The target is an OmpR/PhoB-type domain-containing protein from bacteria. Its site combines a helical surface, part hydrophobic and part charged, with a strand residue and neighbouring loops rich in polar and acidic side chains.

Target sequence: MTKQEIKLLKYFVENEGRVIPRSELLEKIWGLPGHINTRAPDQFIRRLRKTFEPDPAQPKYFLTIRDAGYRFVSDTETS

The binder is a nanobody of 113 residues, which starts as: EVQLVESGGGVVQPGGSLRLSCVASRISSPIPMLAWYRQTPGNQRDWLATILIYGIASYADSVKGRFTVSRDNAKNTVYLQMNSLRPEDTALYYCRDHKRDYWGQGTLVTVSS

The predicted pose of the binder on its target:
């Protein structure tokens, strides 16, 4: 993983359970203004899902919260 | 096919410590995300702690400050250090590979005076 991907991962785990807006990720991880139109956060989340999800198309741990942002959870209701 | 074997369980007095091990075999690379759970009779498994690659970890509130998860990638082993143990920590402890959705067989921890 790249340094930026590791930084993103640490941020999600430090904020487990909290919905993190895209604008917050842009500012904290990329040092960019939160309104900047870029796909970088979305592309990095897709890479995290490839590494950690059993099925990246049906994520259990790195979740998209529509119109709000992204959320990491360690515990799932399925086993 | 991955294989997980937990060990290190036993009987310990309240206030004592134990270190559990979860040894992974039949893998070509370190497990990306592994977690510890515990289960008491008649209950669902409770999540305790997760460790990801690079030693990044997260804990349930019930065990923060008492339990520490760590990993040794050279040995394909993940550890759960349990300190300040209480009778309510008595349970069967499991490790889980979240990527492959595979569980170990469990190791029993009994905390009794």
């Amino acid at each position: 993983m790249t340094k930026q991907e590791i930084k993103l991962l640490k941020y999600f785990v430090e904020n487990e359970g909290r919905v993190i807006p895209r604008s917050e990720l842009l500012e904290k991880i990329w040092g960019l203004p939160g309104h900047i139109n870029t796909r970088a956060p979305d592309q990095f989340i897709r890479r995290l899902r490839k590494t950690f999800e059993p099925d990246p198309a049906q994520p259990k741990y790195f979740l998209t919260i529509r119109d709000a942002g992204y959320r990491f959870v360690s515990d799932t209701e399925t086993s | 096919e991955v294989q997980l074997v937990e060990s290190g369980g036993g009987v310990v007095q309240p206030g004592g410590s134990l270190r559990l091990s979860c040894v992974a075999s039949r893998i070509s690379s370190p497990i990306p995300m592994l977690a510890w759970y515990r289960q008491t009779p008649g209950n669902q498994r409770d999540w305790l702690a997760t460790i990801l690659i690079y030693g990044i970890a997260s804990y349930a509130d019930s065990v923060k400050g008492r339990f520490t998860v760590s990993r040794d990638n050279a040995k394909n082993t993940v550890y759960l250090q349990m300190n300040s143990l209480r009778p309510e920590d008595t349970a069967l402890y499991y490790c889980r590979d979240h990527k492959r959705d595979y569980w170990g067989q469990g190791t029993l921890v009994t905390v009794s005076s």

Numbering runs sequentially along each chain and follows no antibody scheme. Every structure and effect described here is computed, and none is confirmed by experiment.

At the outset, the binder's CDR2 loop lies against target Met1, Ile6, Leu9, Lys10, Val13, Glu16 and Phe52. CDR1 meets target Phe52, Tyr61 and Phe72, while CDR3 reaches the target's Lys50 to Glu53 stretch, Lys60 and Tyr61. Each trial makes mutations in the running best binder and is judged against it.

Which direction does binding move with p.Leu52Gln/p.Ile56Leu?

Prediction: Sharply downward. Binder Leu52 rests on target Leu9, Val13 and Phe52, and binder Ile56 on target Leu9, Lys10 and Val13. The variant has no reliable pose. A polar amide may suit this greasy patch poorly, though the altered branching at position 56 could also matter.

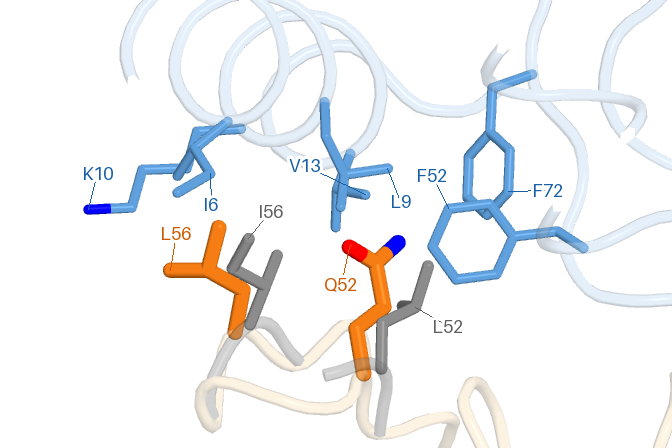
The p.Leu52Gln/p.Ile56Leu variant is laid onto the earlier pose near target Leu9, Val13 and Phe52, with old side chains gray, new ones orange and target residues blue. Only one of the repeated predictions is pictured each time, with dashes for its possible hydrogen bonds; the text goes by what most predictions agree on, which may be fewer bonds.

Is p.Tyr54Met/p.Ser58Gln likely to hurt the interaction?

Prediction: Yes, it likely hurts a great deal. Binder Tyr54 covers target Met1 and Ile6, and binder Ser58 hydrogen-bonds to target Glu16. The variant cannot be placed with confidence, perhaps because flexible chains are poor substitutes for a flat ring and a short hydroxyl side chain.

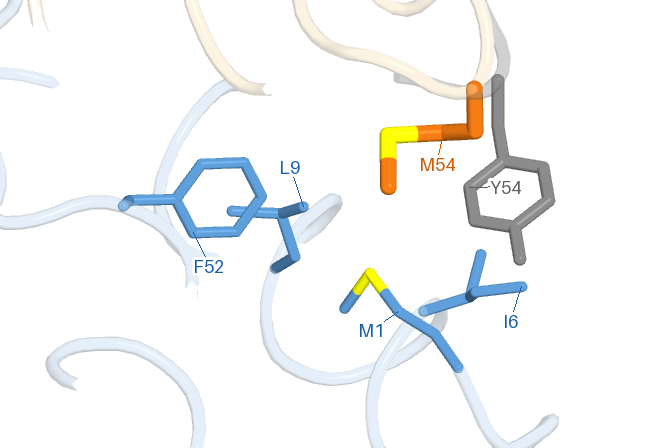
Mutation p.Tyr54Met is shown with target Met1, Ile6, Leu9 and Phe52.

For p.Leu52Pro/p.Ile56Thr/p.Ser58His, what is the direction of any change in binding?

Prediction: Downward; binding deteriorates severely. No dependable pose emerges. Proline constrains the backbone and threonine adds polarity, which plausibly spoils the hydrophobic cover over target Leu9 and Val13. Histidine also replaces the serine that bonds to target Glu16.

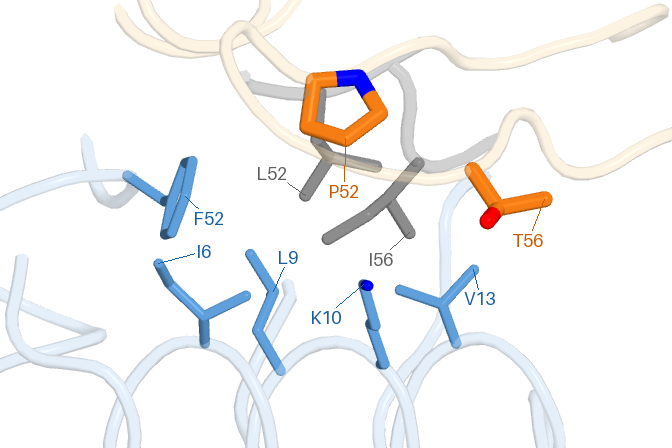
Mutations p.Leu52Pro/p.Ile56Thr are overlaid on the earlier pose beside target Leu9, Lys10, Val13 and Phe52.

Which way does binding move with p.Ile53Leu/p.Ala57Thr?

Prediction: Upward, and this becomes the running best. Binder Leu53 keeps isoleucine's contact with target Phe52 but leaves Met1, while binder Thr57, like alanine, only grazes target Val13. Elsewhere, binder Tyr37 gains a hydrogen bond to target Asp75, binder Lys99 settles against target Glu53, and binder Leu52 leaves target Leu9. The benefit may come from these indirect adjustments, since the mutated residues' own contacts do not explain it.

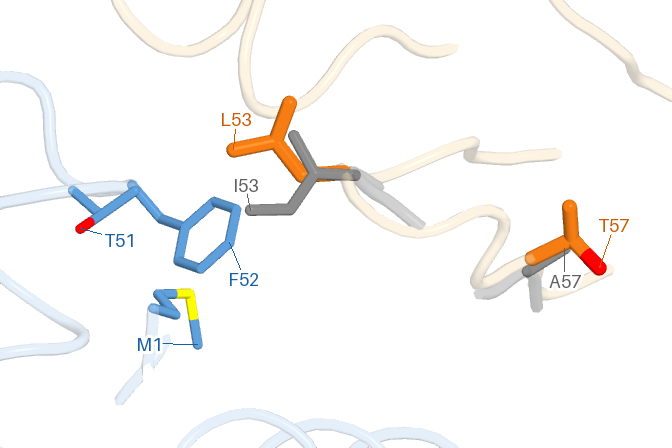
Mutations p.Ile53Leu/p.Ala57Thr appear with target Met1, Thr51 and Phe52.

Would p.Leu53Met/p.Arg96Glu/p.Asp101Tyr harm the interaction?

Prediction: Yes, badly. Binder Arg96 hydrogen-bonds to target Thr76 and sits near the like charge of target Lys60, so an acid might seem attractive. Yet the binder adopts a different pose, with its Glu96 paired to target Lys10. Binder Tyr101 loses aspartate's salt bridge to target Lys60, and binder Met53 leaves target Phe52 to skim Ser74. A new salt bridge need not compensate for a lost arrangement.

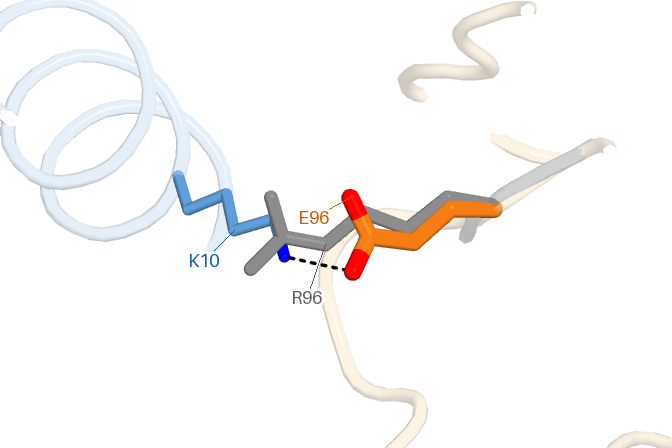
Mutation p.Arg96Glu is shown with target Lys10, the old binder laid onto the new pose.

For p.Leu52Met/p.Thr57Glu, in which direction, if any, does binding change?

Prediction: Downward; binding weakens. Binder Met52 reaches target Leu9 and Phe72 as well as the Phe52 that leucine meets, and binder Glu57 still only brushes target Val13. However, the hydrogen bond from binder Tyr37 to target Asp75 disappears, a loss that may outweigh the wider hydrophobic contact.

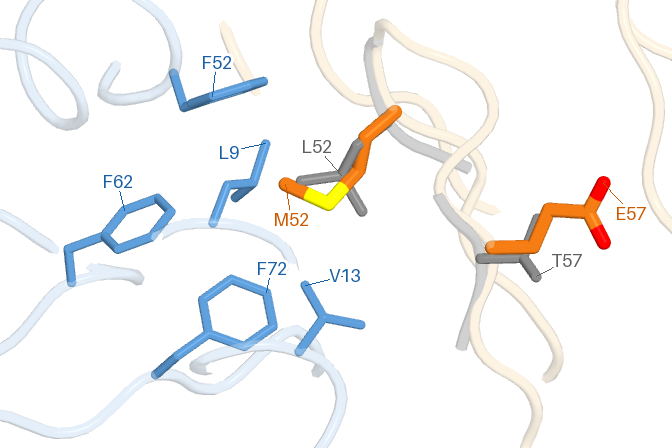
Mutations p.Leu52Met/p.Thr57Glu are drawn with target Leu9, Val13, Phe52 and Phe72.

Where does binding go with p.Leu52Val/p.Leu53Lys/p.Asp101Ala?

Prediction: Far downward. Both binder leucines lean on target Phe52; here one is shortened and the other becomes charged. Alanine also removes the acid that pairs with target Lys60. Any of these could contribute, and the variant has no trustworthy pose to inspect.

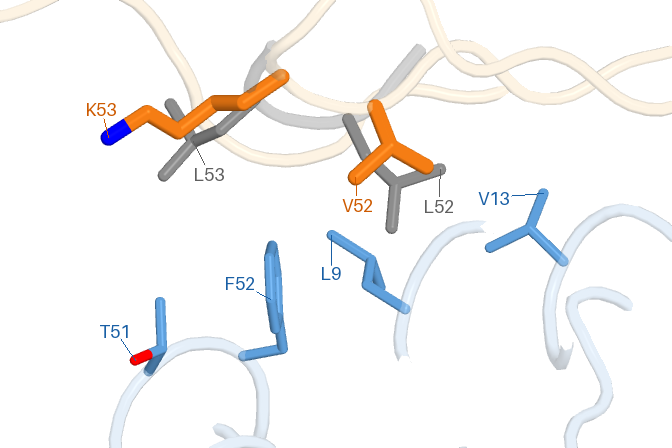
Mutations p.Leu52Val/p.Leu53Lys appear beside target Leu9, Val13, Thr51 and Phe52.

Is p.Pro32Leu/p.Ile56Phe/p.Arg96Thr likely to weaken the interaction?

Prediction: Yes, greatly. Larger side chains replace binder Pro32, against target Phe52, and binder Ile56, against target Leu9, Lys10 and Val13. Threonine replaces the arginine that reaches target Thr76. Crowding is a reasonable guess, but the binder's placement is too uncertain to tell.

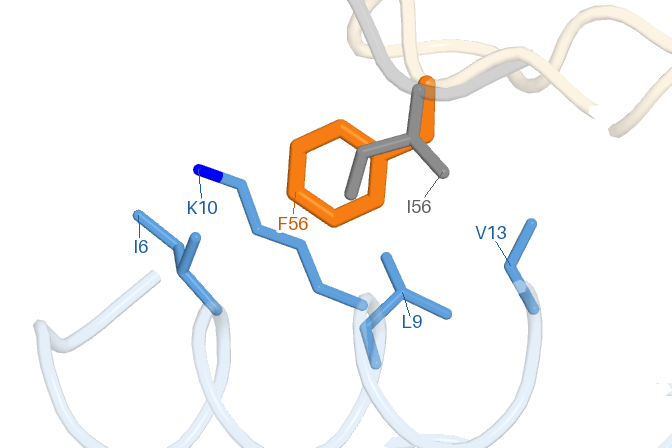
Mutation p.Ile56Phe is shown with target Ile6, Leu9, Lys10 and Val13.

For p.Pro32Tyr/p.Ser58Tyr/p.Arg96Lys, what direction does any change take?

Prediction: Downward, by a wide margin. Binder Tyr32 adds target Thr51 to the Phe52 contact, and binder Tyr58 keeps the bond to target Glu16 while spreading over Val13 and Ser74. Binder Lys96 trades the bond to target Thr76 for a salt bridge with Glu77, still near Lys60. Against these gains, binder Asp101 now lies near the like charge of target Glu77, and binder Met33 and Lys99 lose packing against target Ser74 and Glu53, respectively. The contacts do not readily explain so large a fall.

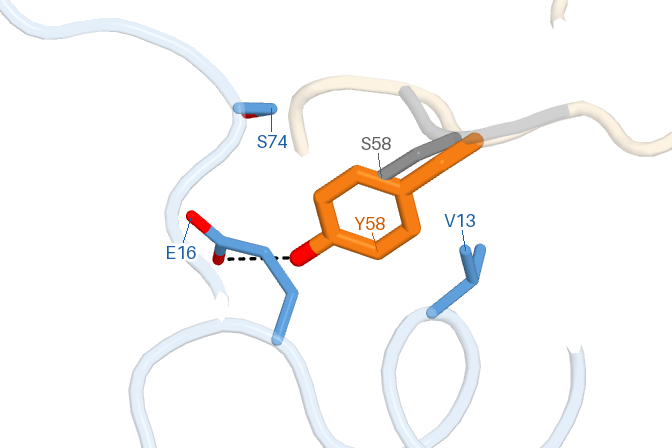
Mutation p.Ser58Tyr is drawn with target Val13, Glu16 and Ser74.

Which direction does binding take with p.Pro32Leu/p.Tyr54Phe/p.Ser58Tyr?

Prediction: Steeply downward. In the running best, binder Tyr54 hydrogen-bonds to the backbone of target Met1. Phenylalanine keeps the ring without its hydroxyl, while the other mutations add bulk beside target Phe52 and Glu16. With no credible pose, both kinds of change remain suspects.

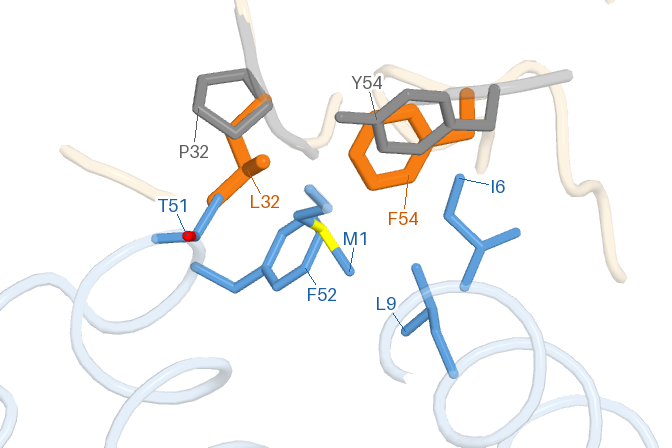
Mutations p.Pro32Leu/p.Tyr54Phe are laid onto the earlier pose near target Met1, Ile6, Thr51 and Phe52.

Should we expect p.Ile56Leu/p.Arg96Val to hurt the interaction?

Prediction: Yes, severely. The binder docks differently: its residue 56 leaves target Leu9, Lys10 and Val13 for Phe52 and Tyr61, and its Val96 finds no lasting partner to replace target Thr76. Isoleucine's exact shape may matter, but its loss cannot be separated from that of the arginine.

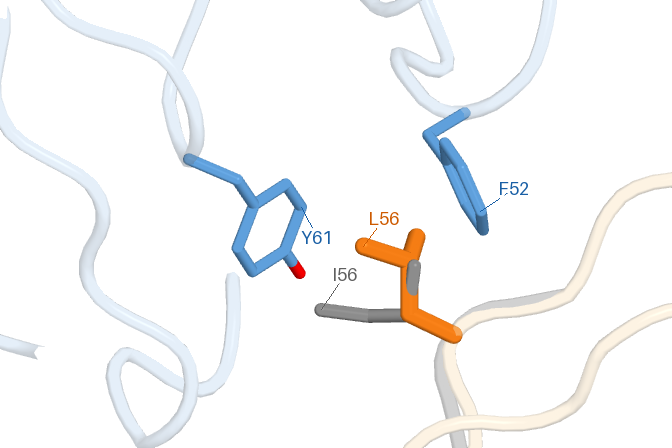
Mutation p.Ile56Leu appears with target Phe52 and Tyr61, the old binder superimposed on the new pose.

For p.Ser58Thr/p.Arg96Tyr/p.His98Gln, what is the direction of any change?

Prediction: Upward; binding improves, and all three mutations are carried forward. Binder Thr58 keeps the hydrogen bond to target Glu16 and, with its extra methyl group, meets Val13. Binder Tyr96 lies against target Glu77 and hydrogen-bonds to it, removing a positive charge from beside target Lys60. Binder Gln98 preserves histidine's contact with target Tyr61 and adds a bond to the backbone of Ser74. Together these appear to outweigh the losses, including the salt bridge from binder Asp101 to target Lys60.

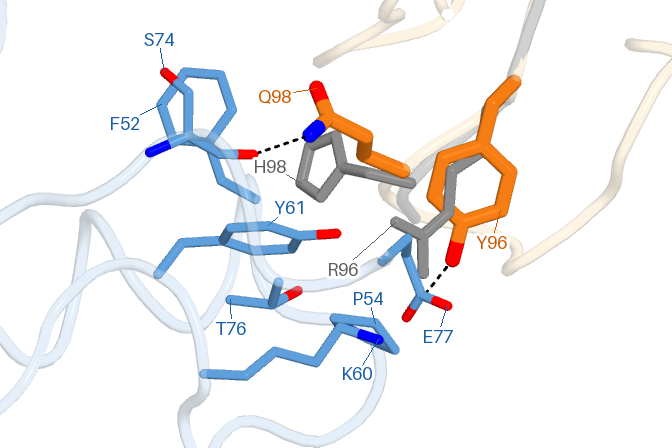
Mutations p.Arg96Tyr/p.His98Gln are shown with target Lys60, Tyr61, Ser74, Thr76 and Glu77.

Which way does p.Pro32Trp/p.Lys99Trp move binding?

Prediction: Strongly downward. Binder Lys99 lies along target Thr51, Phe52 and Glu53 and hydrogen-bonds to the backbone of Lys50 and Glu53. Tryptophan probably cannot mimic that slender, amine-tipped chain, and another at binder position 32 may crowd target Phe52. No convincing pose is found.

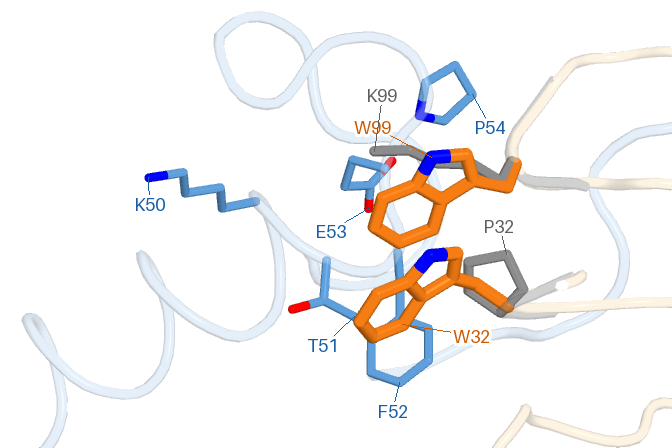
Mutations p.Pro32Trp/p.Lys99Trp are overlaid on the earlier pose beside target Lys50 through Pro54.

Is p.Leu53Ser/p.Tyr54Phe likely to damage the interaction?

Prediction: Yes, heavily. Binder Ser53 scarcely reaches target Phe52, where leucine rests. Binder Phe54 still covers target Met1 and Ile6 but lacks the bond to the Met1 backbone. The pose shifts, with binder Tyr37 losing target Asp75 and Glu77, and binder Lys99 losing target Phe52. A looser CDR2 seems to unsettle distant contacts too.

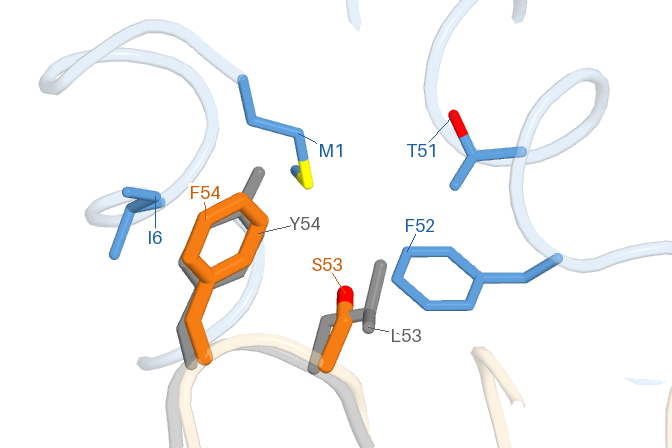
Mutations p.Leu53Ser/p.Tyr54Phe appear with target Met1, Ile6, Thr51 and Phe52.

For p.Ile56Glu/p.Thr57Val/p.Thr58Lys, how does binding change, if at all?

Prediction: Downward; it deteriorates greatly. Binder Glu56 keeps target Lys10 and Val13 but loses Leu9, and binder Val57 has no stable contact. Binder Lys58 lies against target Glu16 without threonine's hydrogen bond, and no salt bridge appears despite the opposite charges. Binder Leu52 regains target Leu9, among mixed changes elsewhere, but placing charges around hydrophobic target Val13 probably costs more.

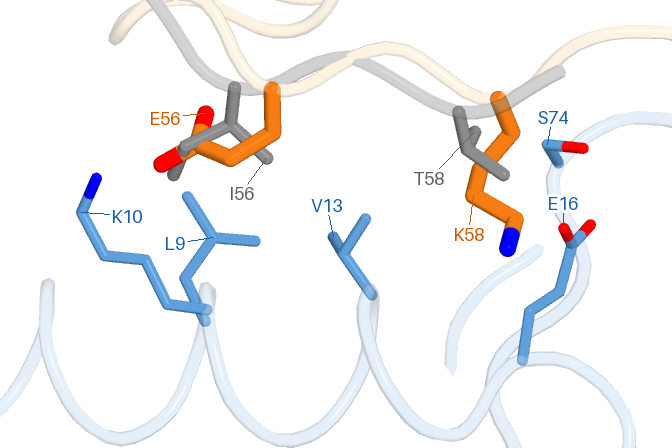
Mutations p.Ile56Glu/p.Thr58Lys are drawn with target Leu9, Lys10, Val13 and Glu16.

Which direction does binding move with p.Pro32Val/p.Asp101Ser?

Prediction: Upward, and both mutations are kept. Binder Val32 sits against target Phe52 as proline does. Binder Ser101 only skims target Pro54 and Lys60, but it removes an acid from beside target Glu77, and binder Lys99 regains a bond to the backbone of target Thr51. Relief of repulsion is a plausible reason, though neither mutation is tested alone.

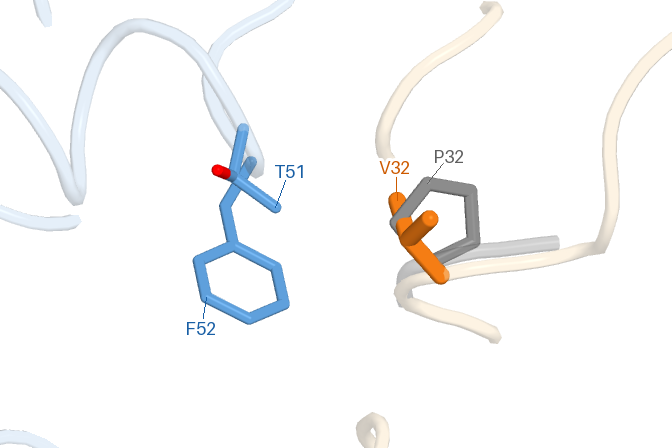
Mutation p.Pro32Val is shown with target Thr51 and Phe52.

The overall best design carries p.Pro32Val/p.Ile53Leu/p.Ala57Thr/p.Ser58Thr/p.Arg96Tyr/p.His98Gln/p.Asp101Ser. It is predicted to bind far better than the start, with a confidently modelled interface.

Its sequence is: EVQLVESGGGVVQPGGSLRLSCVASRISSPIVMLAWYRQTPGNQRDWLATILLYGITTYADSVKGRFTVSRDNAKNTVYLQMNSLRPEDTALYYCYDQKRSYWGQGTLVTVSS

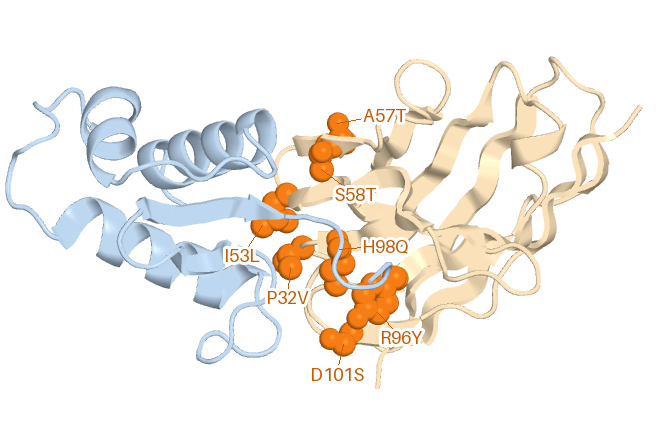
The whole final complex shows the target in pale blue and the binder in pale orange, with side chains that differ from the start as orange spheres.

What, then, does this target want from a binder? Because mutations always come in groups here, preferences at single positions are inferences. The predictions favor moderately sized hydrophobic side chains around target Phe52, supplied by binder Val32, Met33, Leu52 and Leu53. Along the target's first helix and its flanks, they favor binder Tyr54 for its ring and its bond to target Met1, binder Ile56 over target Leu9, Lys10 and Val13, and a small hydroxyl side chain at binder position 58 for target Glu16.

Beside the target's Ser74 to Glu77 loop, the predictions favor neutral hydrogen-bonding residues, namely binder Tyr37, Tyr96 and Gln98, with a small uncharged residue at 101. They also favor keeping binder Lys99 against the target backbone from Lys50 to Glu53. They disfavor variants with bulky residues at binder positions 32 or 58, polar or charged ones at 53, or replacements for Leu52, Tyr54 or Ile56, even those that look conservative.